Interviewer: How does a binder grip a helical surface where greasy side chains lie among charged ones? That is the problem posed by this hemerythrin-like domain-containing protein from Eubacteriales Family XII. Incertae Sedis.

The target sequence: MHIYKWDESLKTDHANVDNDNHTIVKTAQTLSNLILRNDDHNKIIEAAKSLENVIFAHFELEEMMQLYSNFNNYNEHKRQHARLLKEFTRLINRIVSDPESKAHASELDRLIEQTYFDHIRKHDTEAAKYILQRDYYHN

The starting minibinder, 72 residues long: QSFYQKVKQSGNEIAQNLVDKLKASGEEEMVETKTVILKDDNGQPVKIEITIRTRKVGDSIPTEVRYRLLPQ

The predicted pose of the binder on its target:
Amino acid sequence: MHIYKWDESLKTDHANVDNDNHTIVKTAQTLSNLILRNDDHNKIIEAAKSLENVIFAHFELEEMMQLYSNFNNYNEHKRQHARLLKEFTRLINRIVSDPESKAHASELDRLIEQTYFDHIRKHDTEAAKYILQRDYYHN
Amino acid sequence: QSFYQKVKQSGNEIAQNLVDKLKASGEEEMVETKTVILKDDNGQPVKIEITIRTRKVGDSIPTEVRYRLLPQ
Repeated sequence: MHIYKWDESLKTDHANVDNDNHTIVKTAQTLSNLILRNDDHNKIIEAAKSLENVIFAHFELEEMMQLYSNFNNYNEHKRQHARLLKEFTRLINRIVSDPESKAHASELDRLIEQTYFDHIRKHDTEAAKYILQRDYYHN
Repeated sequence: QSFYQKVKQSGNEIAQNLVDKLKASGEEEMVETKTVILKDDNGQPVKIEITIRTRKVGDSIPTEVRYRLLPQ
């Protein structure tokens, strides 16, 4: 099992965005650990729904801030969020339906490490610059 | 406090109030939409629509939040 960790490569220069991304990673780690030890199924289901909610809330807030800041790649970033959320929601629904399957922990860890981290490094860093430097496209 | 944190805090306050309302009701879920006006980091007013959905799930009452930037 490959356990990912929060590290400096995930920072975007926007402390609030970084805190939200860190919360998502920790929530995912908690869920993965509950699944791996075959914990109480209601706890697994509640943690899965919690993960879905924190991801959705973060994407909603970030997209609103990007729109407010006139981020020139807003539409592409929103499409990337929609793709990520669809992947997370599909996995969350499988976890809720079959909480005893340990394979879901590996699927979650891969989705976080390979897809979500890539999104942070490539897209959230760019968007954070616009939010912090809003007169960047003034005139 | 940054504009980002002000918006997030406003959503959290609306969400907590709605959770309290749901606990006091016989309903299984509730939705509330509120418009807030918050000053950005330059002191300019920004009008935002915040929608909270909440439902009873076992012993927890999770919330879903949506933010929409309104015409100024």

Designer: Every structure and binding effect here is computed, not measured. The binder starts with a helix and strands against the site. On the helix, F3, Y4 and V7 cover a patch that includes target L61, M64, M65 and Y68, while K8 pairs with target D20. The third strand lies along target F56 to Y68. Each step swaps binder residues in the running best.

Interviewer: What happens with F3->H and E64->N?

Designer: Predicted binding is essentially unchanged, so neither is kept. The pose shifts: H3 leaves target M65 and hydrogen bonds to target Y68 and D135, while N64 moves from target F56 to N53. The new polar contacts may just offset lost packing.

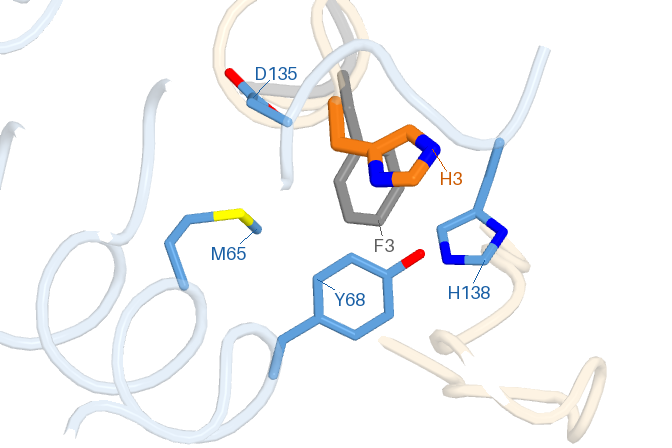
F3->H near target M65, Y68, D135 and H138, with the old side chain gray, the new one orange and target residues blue. Each close-up shows one of several predicted models, with close polar atoms joined by dashes; some don't hold up in repeat predictions, and the text doesn't count them.

Interviewer: And D59->R with E64->L?

Designer: Predicted affinity holds about level, and the start remains the running best. R59 makes a backbone hydrogen bond with target E46, but no salt bridge. L64 rests on target F56 as the glutamate does, so a greasier chain there seems to add little.

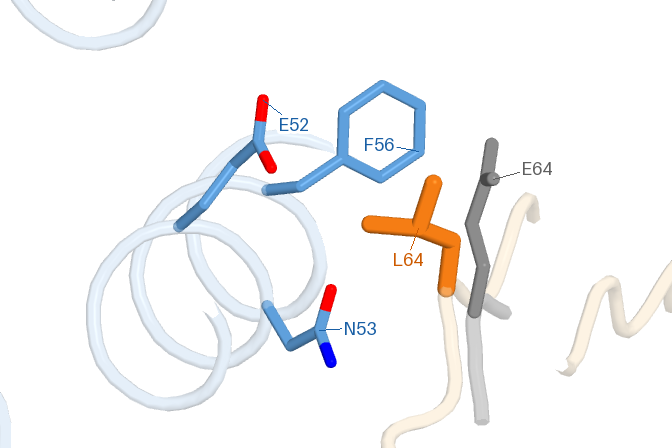
E64->L beside target E52, N53 and F56.

Interviewer: What about F3->Y and I48->R?

Designer: The predicted effect is strongly negative, and both are dropped. No reliable pose emerges. The original residues lie against target M64, M65 and Y68, where burying a charge or a hydroxyl could be costly.

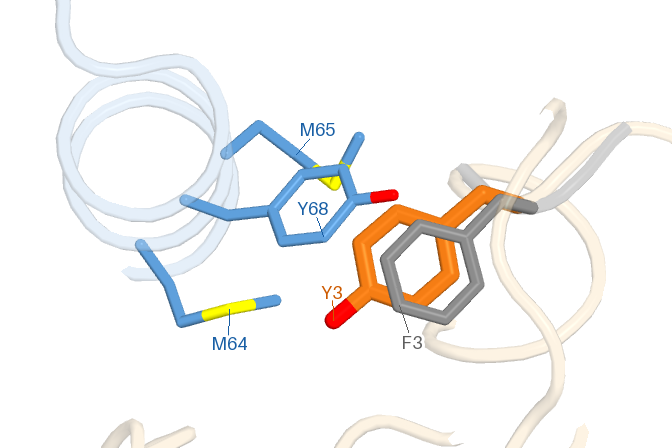
F3->Y laid onto the earlier pose, with target M64, M65 and Y68.

Interviewer: How do F3->L and D59->N fare?

Designer: Predicted binding hardly moves, so the running best stands. L3 covers target M65 and Y68 as phenylalanine does, suggesting that a ring is optional. N59, like the aspartate, only grazes target E46.

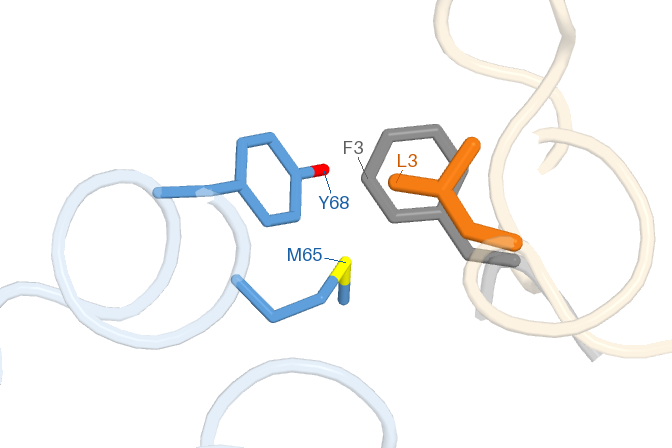
F3->L against target M65 and Y68.

Interviewer: What do E64->R and V65->I do?

Designer: Predicted affinity rises, and this becomes the running best. R64 still lies on target F56 but adds a salt bridge to target E52 and a hydrogen bond to target N53. I65 only brushes the surface, where valine sits against target A57, and binder Y67 loses its backbone bond to target E60. The long, positive arginine is the likelier cause, though the swaps come together.

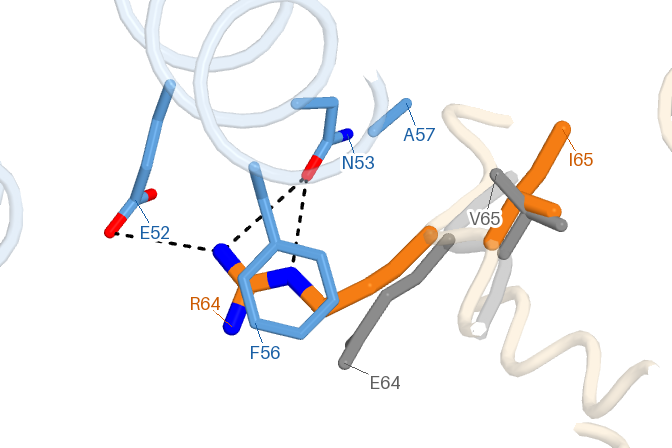
E64->R and V65->I with target E52, N53, F56 and A57.

Interviewer: Where do V7->L and V46->F lead?

Designer: To a steep fall in predicted affinity, so both are discarded. L7 still meets target L61 and M64, and F46 still meets target Y68. But binder Q5 loses its hydrogen bond to target N16, and binder L69 comes off target Y68. The extra bulk may push neighbors out of place.

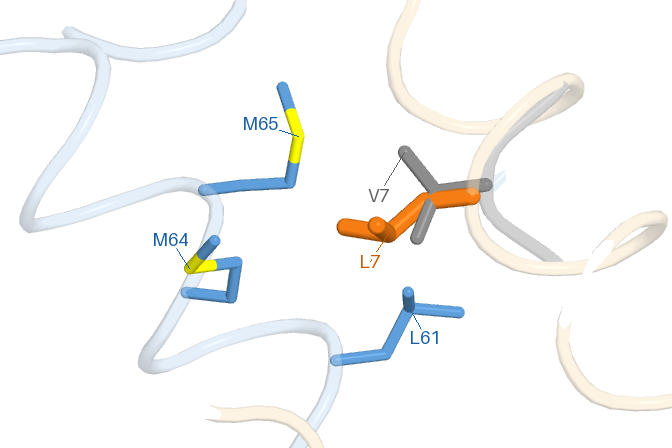
V7->L among target L61, M64 and M65.

Interviewer: And G43->N with T63->N?

Designer: The predicted effect is about neutral, and neither carries forward. Binder position 43 has no lasting target contact either way. Position 63 bonds to target N53 through its backbone, which asparagine supplies as well as threonine.

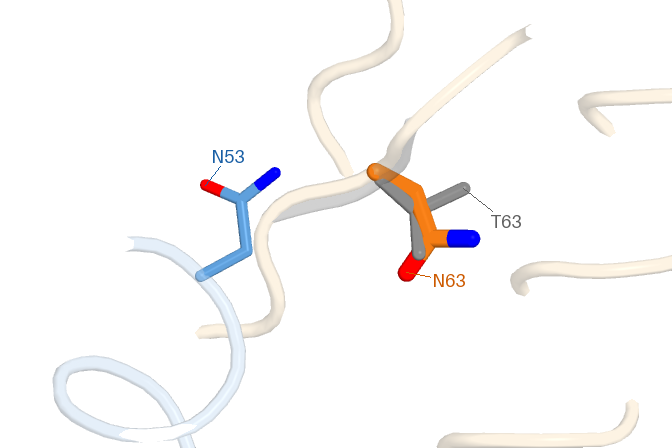
T63->N beside target N53.

Interviewer: What comes of Y4->N, D41->L, D59->A and R66->N?

Designer: Predicted binding is greatly reduced, and the set is dropped. Y4 spans target H14, N16, V17, L61 and M65 and hydrogen bonds to target D20. In a shifted pose, N4 bonds only to target E60. N66 gives up arginine's packing on target F56 and salt bridge to E60. L41 moves from target D135 to F56, and A59 has no stable contact. Losing two long, well-connected side chains plausibly matters most.

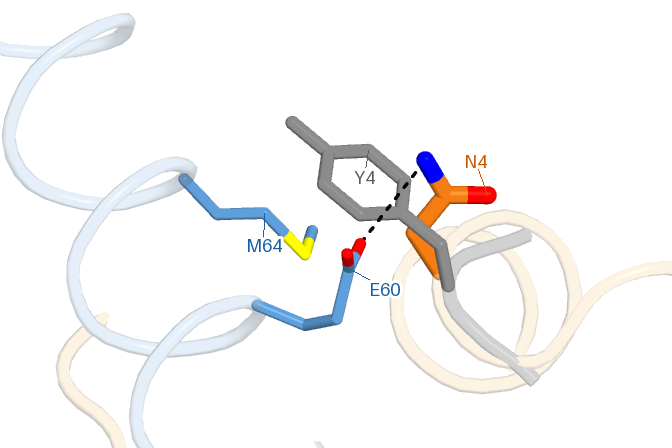
Y4->N with target E60 and M64, the old binder laid onto the new pose.

Interviewer: How about V7->L, D41->F, V46->I and I48->T?

Designer: Predicted affinity falls, leaving the running best in place. F41 trades an awkward approach to the like-charged target D135 for packing on target Y136 and H138. The other three keep their partners, though binder Q5 leaves target N16. The contacts don't readily explain the fall. L7 now appears in two weaker predictions, but never alone.

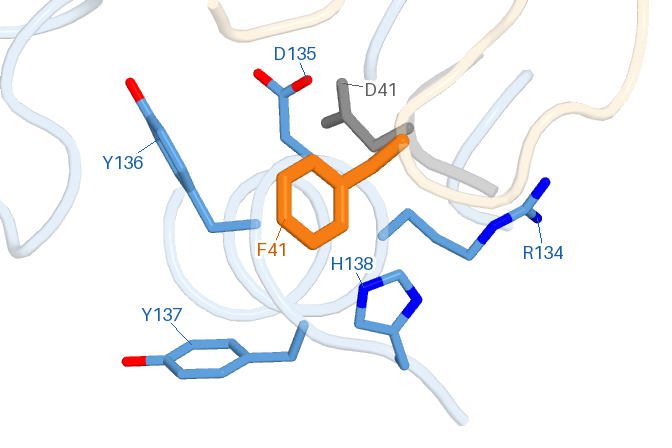
D41->F near target R134, D135, Y136, Y137 and H138.

Interviewer: And F3->W, G43->S, I48->W and Y67->K?

Designer: The predicted effect is heavily negative, with no dependable pose, so none is kept. Two tryptophans may overfill the space around target M64, M65 and Y68. Lysine also puts a charge where a ring covers target E60, L61 and M64.

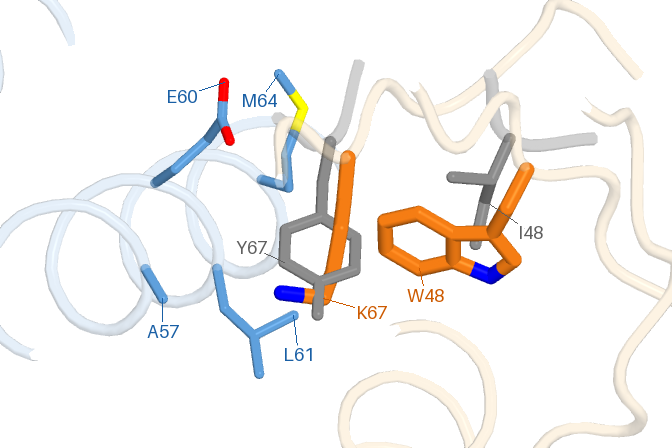
Y67->K and I48->W with target A57, E60, L61 and M64.

Interviewer: What follows from Q5->E and P62->L?

Designer: Predicted binding is improved, giving a new running best. Proline scarcely reaches target N53, whereas L62 settles against target K49 and S50. Binder V57 and S60 also engage target E46. E5 stays against target N16 without glutamine's hydrogen bond. Leucine may suit lysine's hydrocarbon stem and help the strand lie closer, though its share is not isolated.

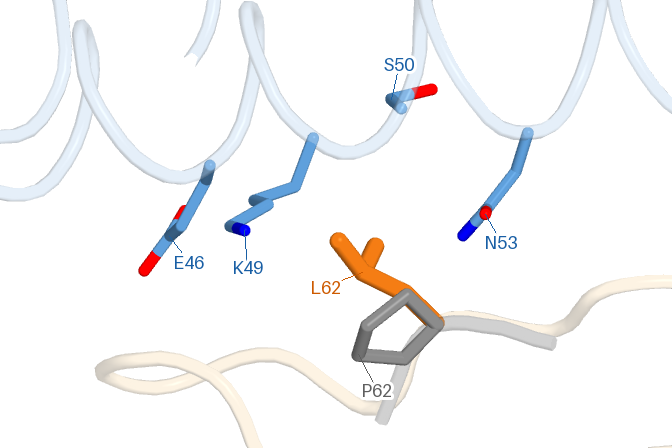
P62->L with target E46, K49, S50 and N53.

Interviewer: What about Y4->A, S60->E, R64->D and R66->N?

Designer: Predicted affinity falls sharply, and all are set aside. No trustworthy pose remains. Alanine removes the tyrosine's broad contact, and N66 removes arginine's reach across target F56 and E60. The new acids at binder 60 and 64 would face target E46 and E52, probably repelling them.

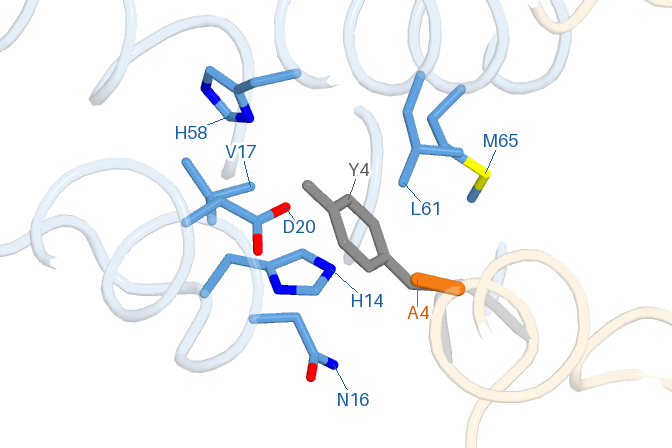
Y4->A laid onto the earlier pose, with target H14, N16, V17, D20, H58, L61 and M65.

Interviewer: How do V7->S, T63->A, Y67->F and R68->K turn out?

Designer: The predicted effect is positive, and all four join the running best. F67 keeps tyrosine's packing on target E60, L61 and M64 and regains the backbone bond to E60. A63 keeps its backbone bond to target N53, and K68, like arginine, only skims target M64. S7 touches the greasy patch more lightly than valine. Binder V57 gains target I45, while binder S2 loses its bond to target N16. Smaller side chains may let the binder seat better, but no swap can claim the credit.

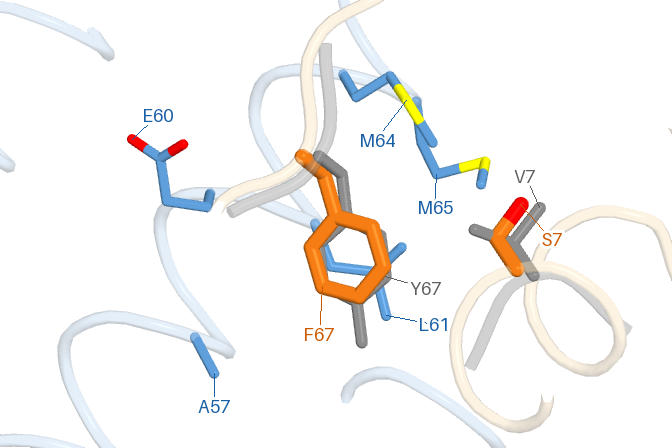
Y67->F and V7->S with target A57, E60, L61, M64 and M65.

Interviewer: And N42->H, L62->Y, R66->K and L69->H?

Designer: Predicted binding is much reduced, so the running best stays. H42 gains a contact with target D135, but Y62 keeps only target K49, and binder V57 lifts off target I45, E46 and K49. K66 loses target F56 and the salt bridge to E60. H69 keeps target Y68 but loses M64 and L67. The grip appears to loosen along the whole strand.

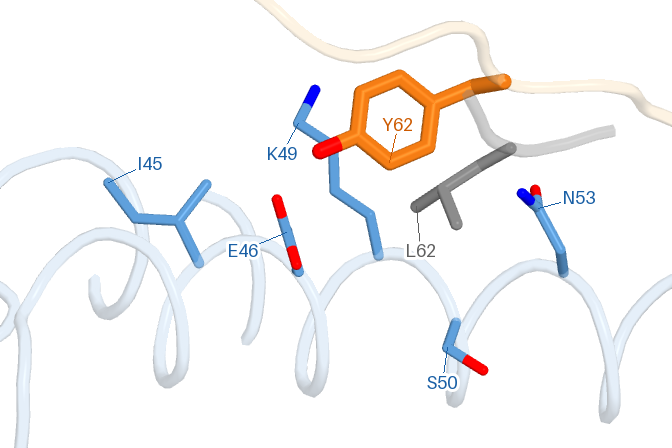
L62->Y with target I45, E46, K49, S50 and N53.

Interviewer: What do N42->K and L62->P give?

Designer: A fall in predicted affinity, and neither is retained. K42 merely brushes target H138 and N139. Proline gives up leucine's hold on target K49 and S50, and binder V57 again loses its packing. This mirrors the earlier gain and supports leucine at 62, although K42 could contribute.

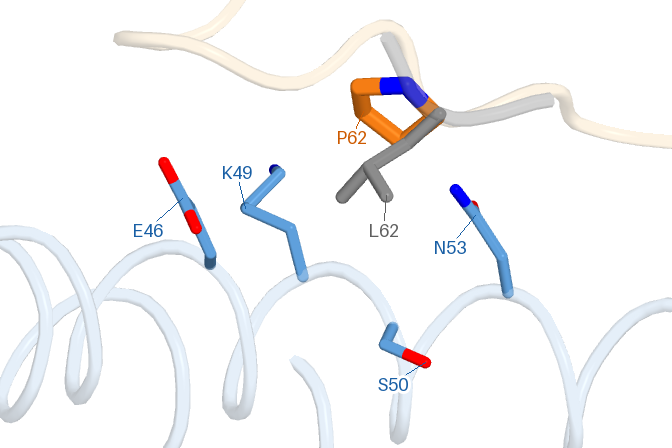
L62->P with target E46, K49, S50 and N53.

Interviewer: And S60->R with L69->N?

Designer: The predicted effect is markedly negative, so both are dropped. Despite its opposite charge, R60 only leans on target E46, losing serine's hydrogen bonds. N69 bonds to the backbone of target M64 but abandons target L67 and Y68, and binder F67 loses its backbone bond to target E60. As with histidine, a polar residue at 69 seems a poor substitute for leucine.

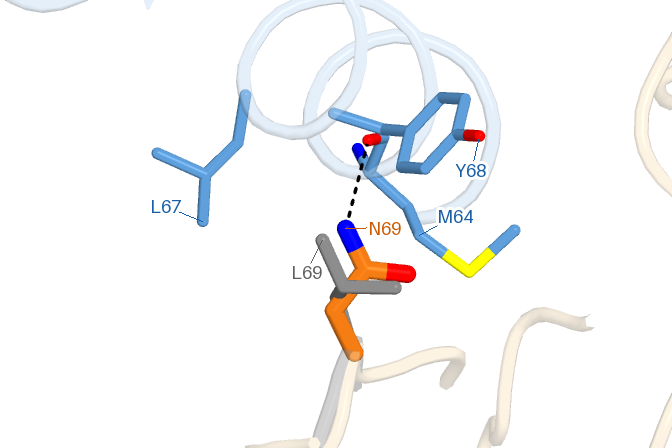
L69->N with target M64, L67 and Y68.

Interviewer: Which design comes out best overall?

Designer: The one carrying Q5->E, V7->S, P62->L, T63->A, E64->R, V65->I, Y67->F and R68->K. Its predicted binding is greatly improved over the start, and its modelled interface is confident.

Its sequence: QSFYEKSKQSGNEIAQNLVDKLKASGEEEMVETKTVILKDDNGQPVKIEITIRTRKVGDSILARIRFKLLPQ

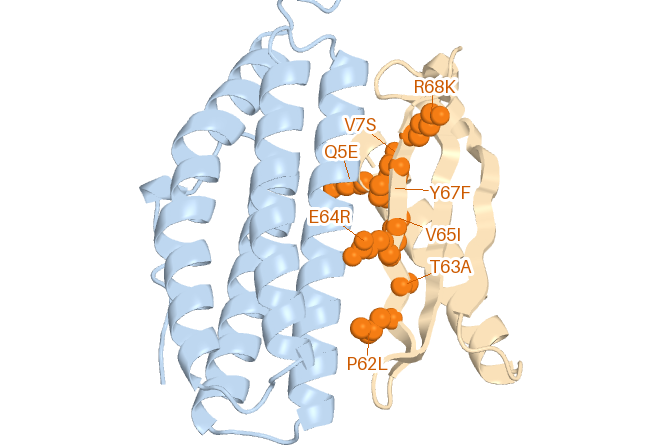
The final complex, with the target pale blue, the binder pale orange and side chains that differ from the start as orange spheres.

Interviewer: So what does this target want from a binder?

Designer: The predictions favor nonpolar cover for target L61, M64, M65, L67 and Y68, from binder F3 or L3, I48, F67 and L69. Binder Y4 spreads across the edge of that patch and, with K8, holds target D20. Arginines at binder 64 and 66 lie on target F56 while pairing with E52 and E60. Farther along, binder L62 and V57 pack around target K49, and a small S60 hydrogen bonds to target E46. Binder 63 works through its backbone and tolerates several side chains.

Because the swaps come in groups, the warnings are inferences. The predictions favor avoiding extra bulk or buried charge around the greasy patch, acids facing the target's glutamates, proline at binder 62, polar residues at 69, and shorter side chains in place of Y4 or R66.